Antibody edits at the surface of a UmuC domain-containing protein

A serine set in a helix, a turn away from a methionine and flanked by hydrophobic and acidic side chains, marks the site studied on this UmuC domain-containing protein from Gammaproteobacteria. The binder was an antibody Fv. All structures were modelled, and every effect on binding was judged by computation from the predicted interface, not measured.

Target: MNAFFCSIEQMDHPEWQGKPVGVTNGATGTCIITCSYEARAWGVCTGMRVNRAREICPGFTQIASRPERYAEVSANIMDALLAITPDLEVFSVDEAFLARIIHKKGRTSFNQLI

Starting design: VH: EVQLVQSGRGLVRPGGSLRLSCAASGFTFSKYAMSWVRQGPGMGLEWVSTISDNSYFIYYVDSVKGRFTISRDNSKDTLFLHMTSLRAEDTAVYYCAKLDEFFFFGYYIDSWGQGTLVTVSS VL: DIVMTQSPSTLSASVGDRVTITCRASQSIHSYLAWYQQKPGKAPKLLMYKASNLHTGVPSRFSGSGSGTEFTLTISSLQTDDFATYYCQKMLGYPLTFGPGTKVEIK

Here is the predicted structure of the unmutated complex.
Amino acid sequence: MNAFFCSIEQMDHPEWQGKPVGVTNGATGTCIITCSYEARAWGVCTGMRVNRAREICPGFTQIASRPERYAEVSANIMDALLAITPDLEVFSVDEAFLARIIHKKGRTSFNQLI
Amino acid sequence: EVQLVQSGRGLVRPGGSLRLSCAASGFTFSKYAMSWVRQGPGMGLEWVSTISDNSYFIYYVDSVKGRFTISRDNSKDTLFLHMTSLRAEDTAVYYCAKLDEFFFFGYYIDSWGQGTLVTVSS
Amino acid sequence: DIVMTQSPSTLSASVGDRVTITCRASQSIHSYLAWYQQKPGKAPKLLMYKASNLHTGVPSRFSGSGSGTEFTLTISSLQTDDFATYYCQKMLGYPLTFGPGTKVEIK
């Protein structure tokens, strides 16, 4: 699970774009399940405690996961890709590819994918 | 060939506890999310819980939150459901289910266990 | 939460008939729908995923279509082996919500 969840959160919350964020399981979770590319540059990683991430990463923000939102964004991206090339089934579209699309496109580009 | 072999039937009083198990073979268990799905007498199918391949993501239907605990032991290729505070409405056949994924977040069940009848009655 | 419904709840048909079962979602689920067949006393079996993709080993008389909120499962020529209850399932995220089922009875 690369930075997919975090890229969606940064797309939905422009104030977090370019900033170190980490997603936890619920608002009270203490274990980081994924983190943004910016946070990874400071050494934040999956499995790290939020308190440790705050120690090593200035401005680290904890975000509660939103799995229903992540599923909807994924479905919209798949629909958009199939509209561009109906024969897309052969290529492996992985999480890193989706995260890069979302990270580069932002909120405005997301609306264009629909 | 994928096989999901479940523990035998359980009979328990209301408020009681029971632990179901499901032994997997014929696939790399640690690469797949697993679910429990139940079916009450004469009823349709109801998803109960899912656990991710590494146990980082765990989901429950609202009616069982706080009472049921899904877990897995990847070294023994075994899925578990620990049920506590059982109620009459928990009476059902419980199916062990192997999830597969289409794209991201597109979940479906490609293999089912034989089912374990759980009866909760006084 | 997304609610799944099916129609009809029960249907009677003869061998050779074309049978169509409908599944509806309360909100768009795109093409993320699976179909299962269950015979009495047995575990369900996967028929189709992603609305129209036939699972390995399923006879070609089964087909699926639809997207958004309305989906159909069609059996082009009903066989005696097709007497069963059919469930749709929302594939898109959690929960894995099932429809209430459609029972197909052979006359």

Numbering is sequential along each chain. Antibody residues carry VH or VL, and unprefixed residues are the target's. Each round edited the best design so far, called the reference.

Round 1 tested VL G93L in CDR-L3, where glycine only grazed A71. The edit was predicted to be neutral and was not kept. Leucine packed against P67, E68 and A71, but VH contacts with F5, P67 and S74 disappeared, perhaps cancelling any benefit.

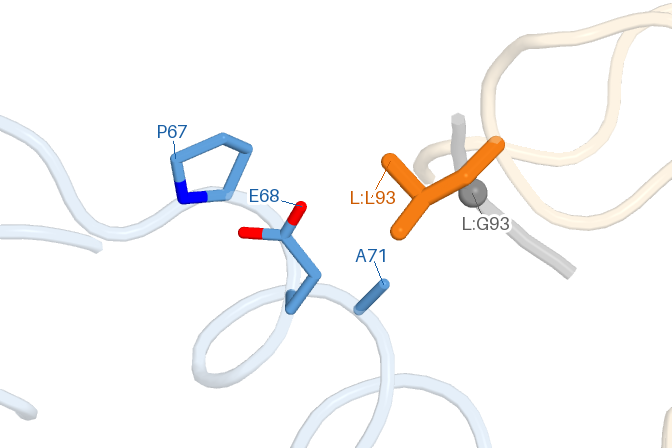
VL G93L beside P67, E68 and A71, with the old side chain gray, the new one orange and target residues blue. Each close-up shows one of several predicted models, with close polar atoms joined by dashes; only those that persist from model to model count as bonds in the text.

Round 2 made VL H30G, removing a CDR-L1 histidine that lay against A75 and hydrogen-bonded to N76 and D79. A large predicted loss followed, and the antibody could not be placed reliably. The imidazole probably anchored this polar edge of the helix, which glycine could not do.

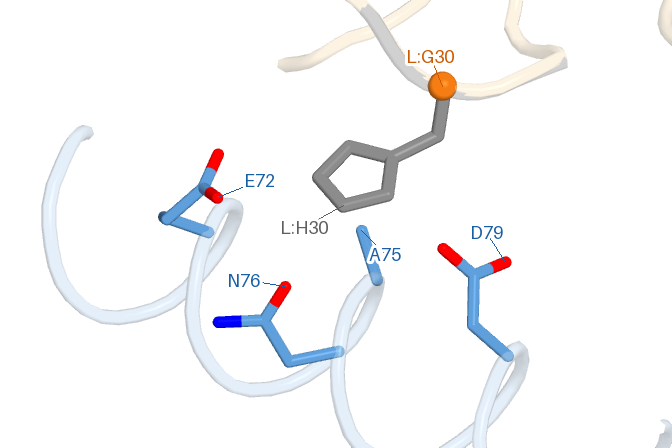
VL H30G, laid onto the earlier pose, with E72, A75, N76 and D79.

In round 3, VH Y59L replaced the CDR-H2 tyrosine resting on P67. This was predicted to be strongly deleterious, leaving the binding pose uncertain. Aromatic rings stack well on proline, and leucine may have lacked the necessary flat face.

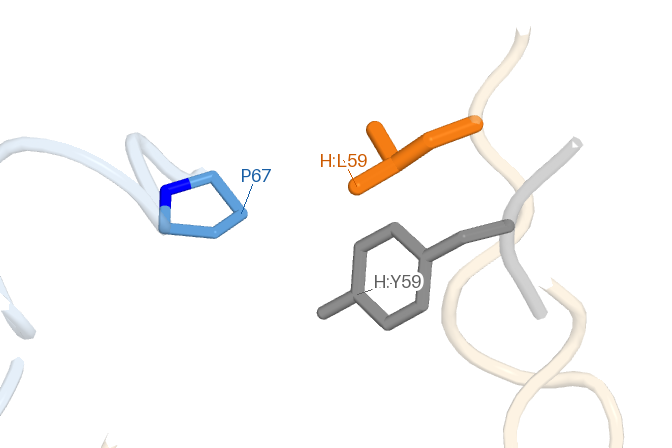
VH Y59L near P67.

Round 4 introduced VH F57Q at a CDR-H2 position touching F5 and I33. The edit was predicted to be beneficial and became the reference. Glutamine retained those contacts while neighbouring VH Y56 reached C31 and G47. VL D1 no longer sat near the like-charged E68, and VL H30 stopped packing on D79. A slimmer, flexible side chain may have let the loop settle better.

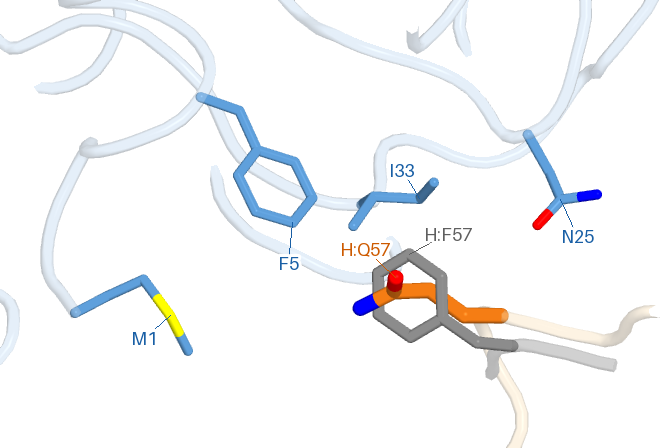
VH F57Q with M1, F5, N25 and I33.

Round 5 combined VH F104K and VL Y32L. The CDR-H3 phenylalanine had lain against V93, D94, E95 and L98, with a backbone hydrogen bond to S74, and the CDR-L1 tyrosine had touched A75. The pair gave a predicted gain and was carried forward. Lysine preserved the backbone bond and formed a salt bridge with E95, while leucine met M78. Charge pairing and hydrophobic packing were both plausible contributors, but neither edit was isolated.

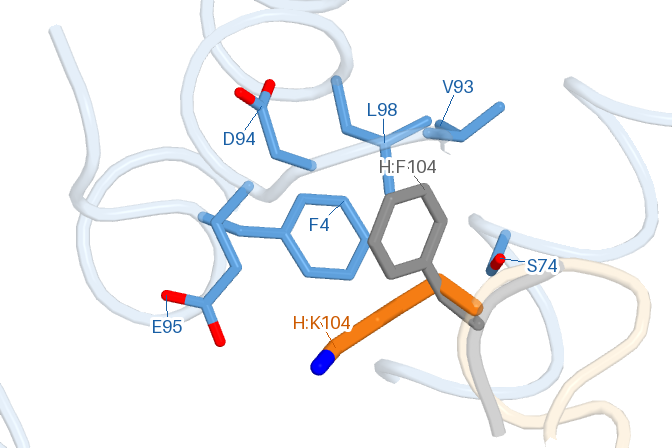
VH F104K with F4, S74, V93, D94, E95 and L98.

Round 6 examined VH Y56H in CDR-H2, where tyrosine covered I33, T46 and G47. The result was a predicted loss. Histidine still reached T46 and G47 but exchanged I33 for C31, and its smaller, more polar ring may have covered the patch less well.

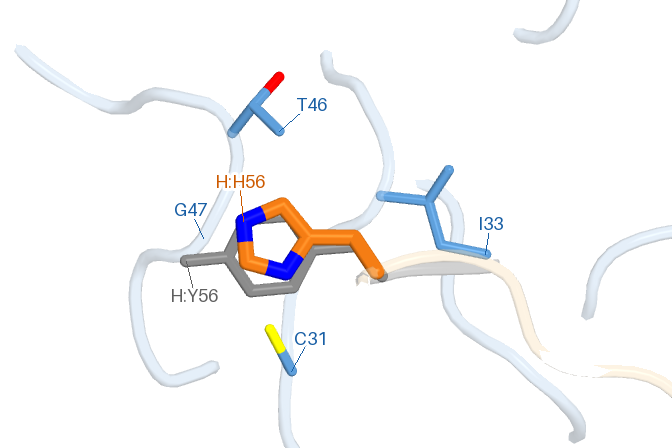
VH Y56H with C31, I33, T46 and G47.

Round 7 replaced the same tyrosine through VH Y56N. This edit was predicted to be deleterious. Asparagine merely brushed I32, I33, T46 and G47, again suggesting that the patch favored a large ring.

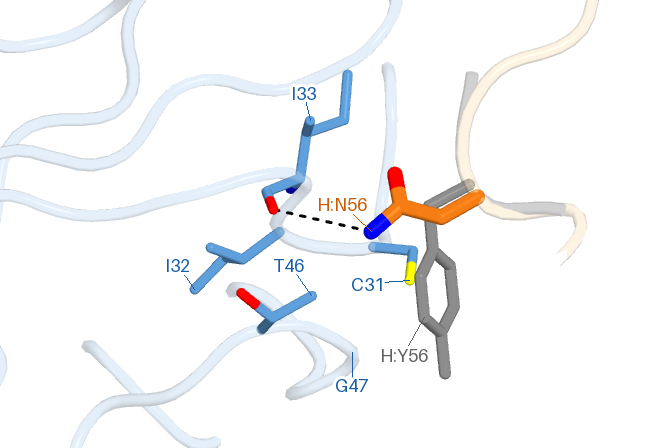
VH Y56N with C31, I32, I33, T46 and G47.

Round 8 paired VH Y59V, at the P67 contact, with VH F102V, at a CDR-H3 ring touching M78 and V90. The predicted loss was large. Neither valine held a consistent contact, probably for lack of reach, although the effect could not be divided between them.

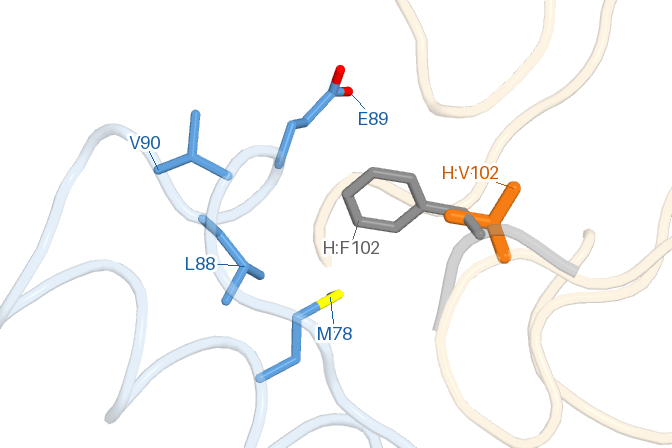
VH F102V with M78, L88, E89 and V90.

In round 9, VH K104P replaced the lysine that bonded to S74 through its backbone, touched L98 and paired with E95. A predicted gain made this the reference. Proline gave up the salt bridge but kept the backbone bond and packed on V93, D94, E95 and L98. VH F105 also met S74, and framework VL Y49 hydrogen-bonded to E89. Proline may have stiffened the loop in a suitable shape, outweighing the charge pair.

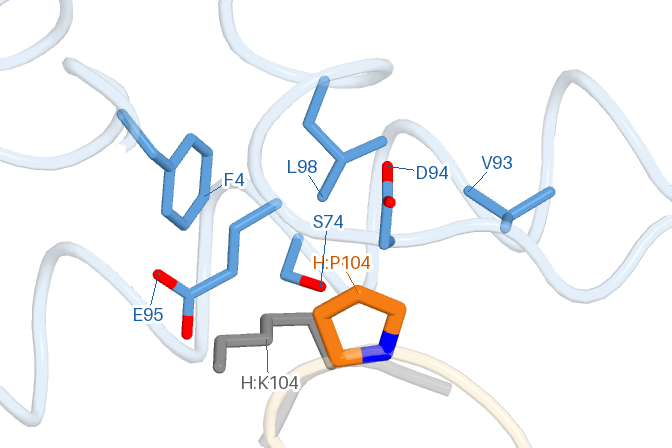
VH K104P with F4, S74, V93, D94, E95 and L98.

Round 10 applied VH Q57F, restoring phenylalanine where glutamine touched F5 and I33. The reversal was predicted to be strongly deleterious. The ring contacted only I33, and VL Y49 lost E89, suggesting that bulk here shifted the wider interface.

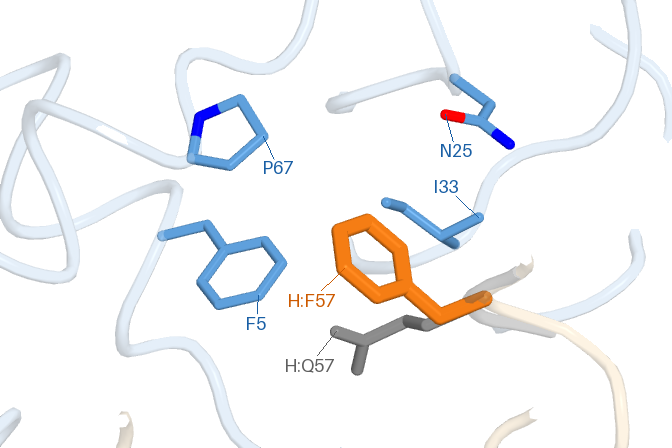
VH Q57F with F5, N25, I33 and P67.

Round 11 joined VH Q57F, at that F5 and I33 contact, to VL G93M, at the glycine skimming A71. Together they produced a large predicted loss. Phenylalanine retained its position's contacts and methionine packed on P67 and A71, but VH F105 left S74. The added packing apparently did not rescue the phenylalanine.

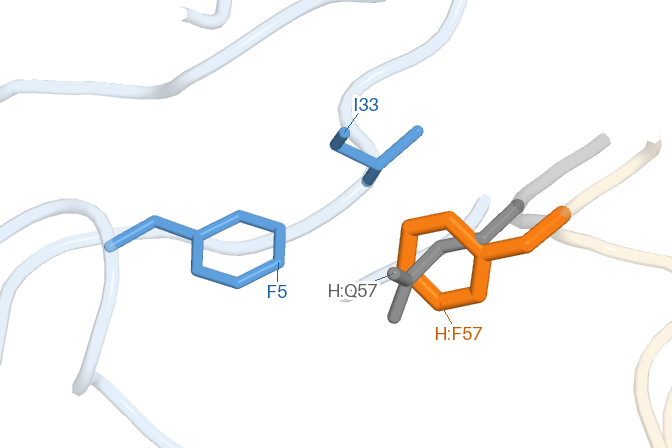
VH Q57F with F5 and I33.

Round 12 tested VL G93M alone, again replacing the glycine near A71. It was predicted to be strongly deleterious. Methionine scarcely reached A71, and VL D1 lost its unfavorable proximity to E68, so the contacts did not explain the result. Leucine had been tolerated in the starting design, which argued against size as the sole cause.

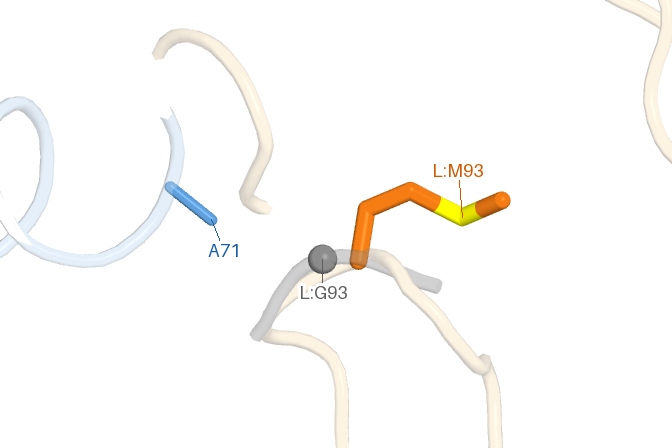
VL G93M beside A71.

Round 13 made VH G106L at a CDR-H3 glycine with no consistent target contact. A predicted loss resulted. Leucine reached A75, but VH F105 lost F4 and S74, and VL H30 stopped packing on D79. The new side chain may have displaced more useful residues.

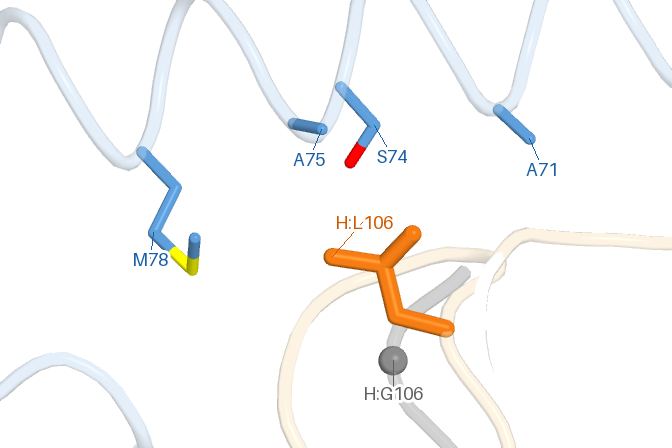
VH G106L with A71, S74, A75 and M78.

Round 14 combined VH P104K, at the proline bonded to S74 and packed on V93 through E95 and L98, with VL Y94G, at a CDR-L3 tyrosine lacking a persistent target contact. The pair was predicted to be strongly deleterious. Lysine kept the backbone bond but lost V93 and D94 and formed no salt bridge, and new hydrogen bonds elsewhere to N25 and E72 did not compensate. Glycine stayed clear of the target. Either edit could have loosened its loop.

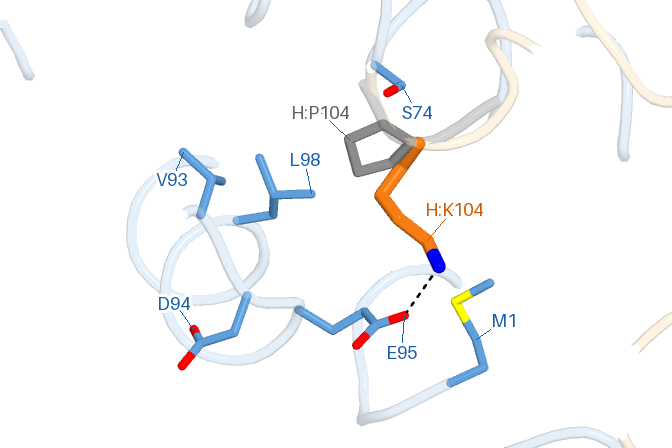
VH P104K with M1, S74, V93, D94, E95 and L98.

Round 15 combined VH F102L, where the ring lay on M78 and E89, with VL G93R, at the glycine near A71. The predicted loss was large, and no dependable pose emerged. Either the missing ring or the bulky charge could have been responsible.

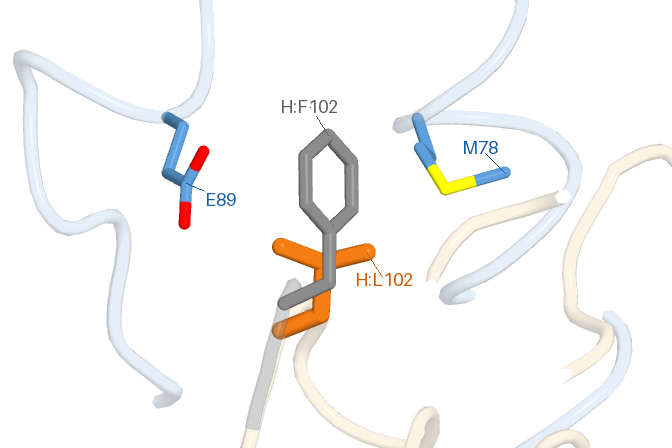
VH F102L, laid onto the earlier pose, with M78 and E89.

The best design was the round 9 reference, carrying VH F57Q, VH F104P and VL Y32L. It showed a large predicted gain over the start and a confidently modelled interface.

Final design: VH: EVQLVQSGRGLVRPGGSLRLSCAASGFTFSKYAMSWVRQGPGMGLEWVSTISDNSYQIYYVDSVKGRFTISRDNSKDTLFLHMTSLRAEDTAVYYCAKLDEFFPFGYYIDSWGQGTLVTVSS VL: DIVMTQSPSTLSASVGDRVTITCRASQSIHSLLAWYQQKPGKAPKLLMYKASNLHTGVPSRFSGSGSGTEFTLTISSLQTDDFATYYCQKMLGYPLTFGPGTKVEIK

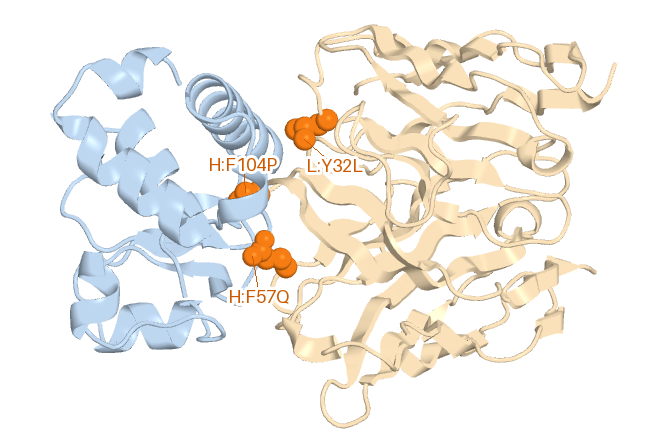
The final complex, with the target pale blue, the binder pale orange and side chains differing from the start as orange spheres.

Overall, the predictions favored a hydrophobic CDR-H3 centre. VH F103 lay among I77, M78, L81, L88, V93 and L98, and VH F105 against F4, F5, Y70 and A71, though neither was edited. Between them, proline was preferred at VH 104, with its backbone bonded to S74. Around this centre, the predictions favored tyrosine at VH 56 over T46 and G47, tyrosine at VH 59 on P67, glutamine at VH 57 against F5 and I33, and histidine at VL 30 bonding to D79. VH F102 and VL L32 both met M78, but were varied only in paired edits. The predictions argued against shrinking the contacting rings at VH 56, VH 59 and VL 30, restoring phenylalanine at VH 57, or filling the glycine positions at VH 106 and VL 93, where no tested side chain brought a gain.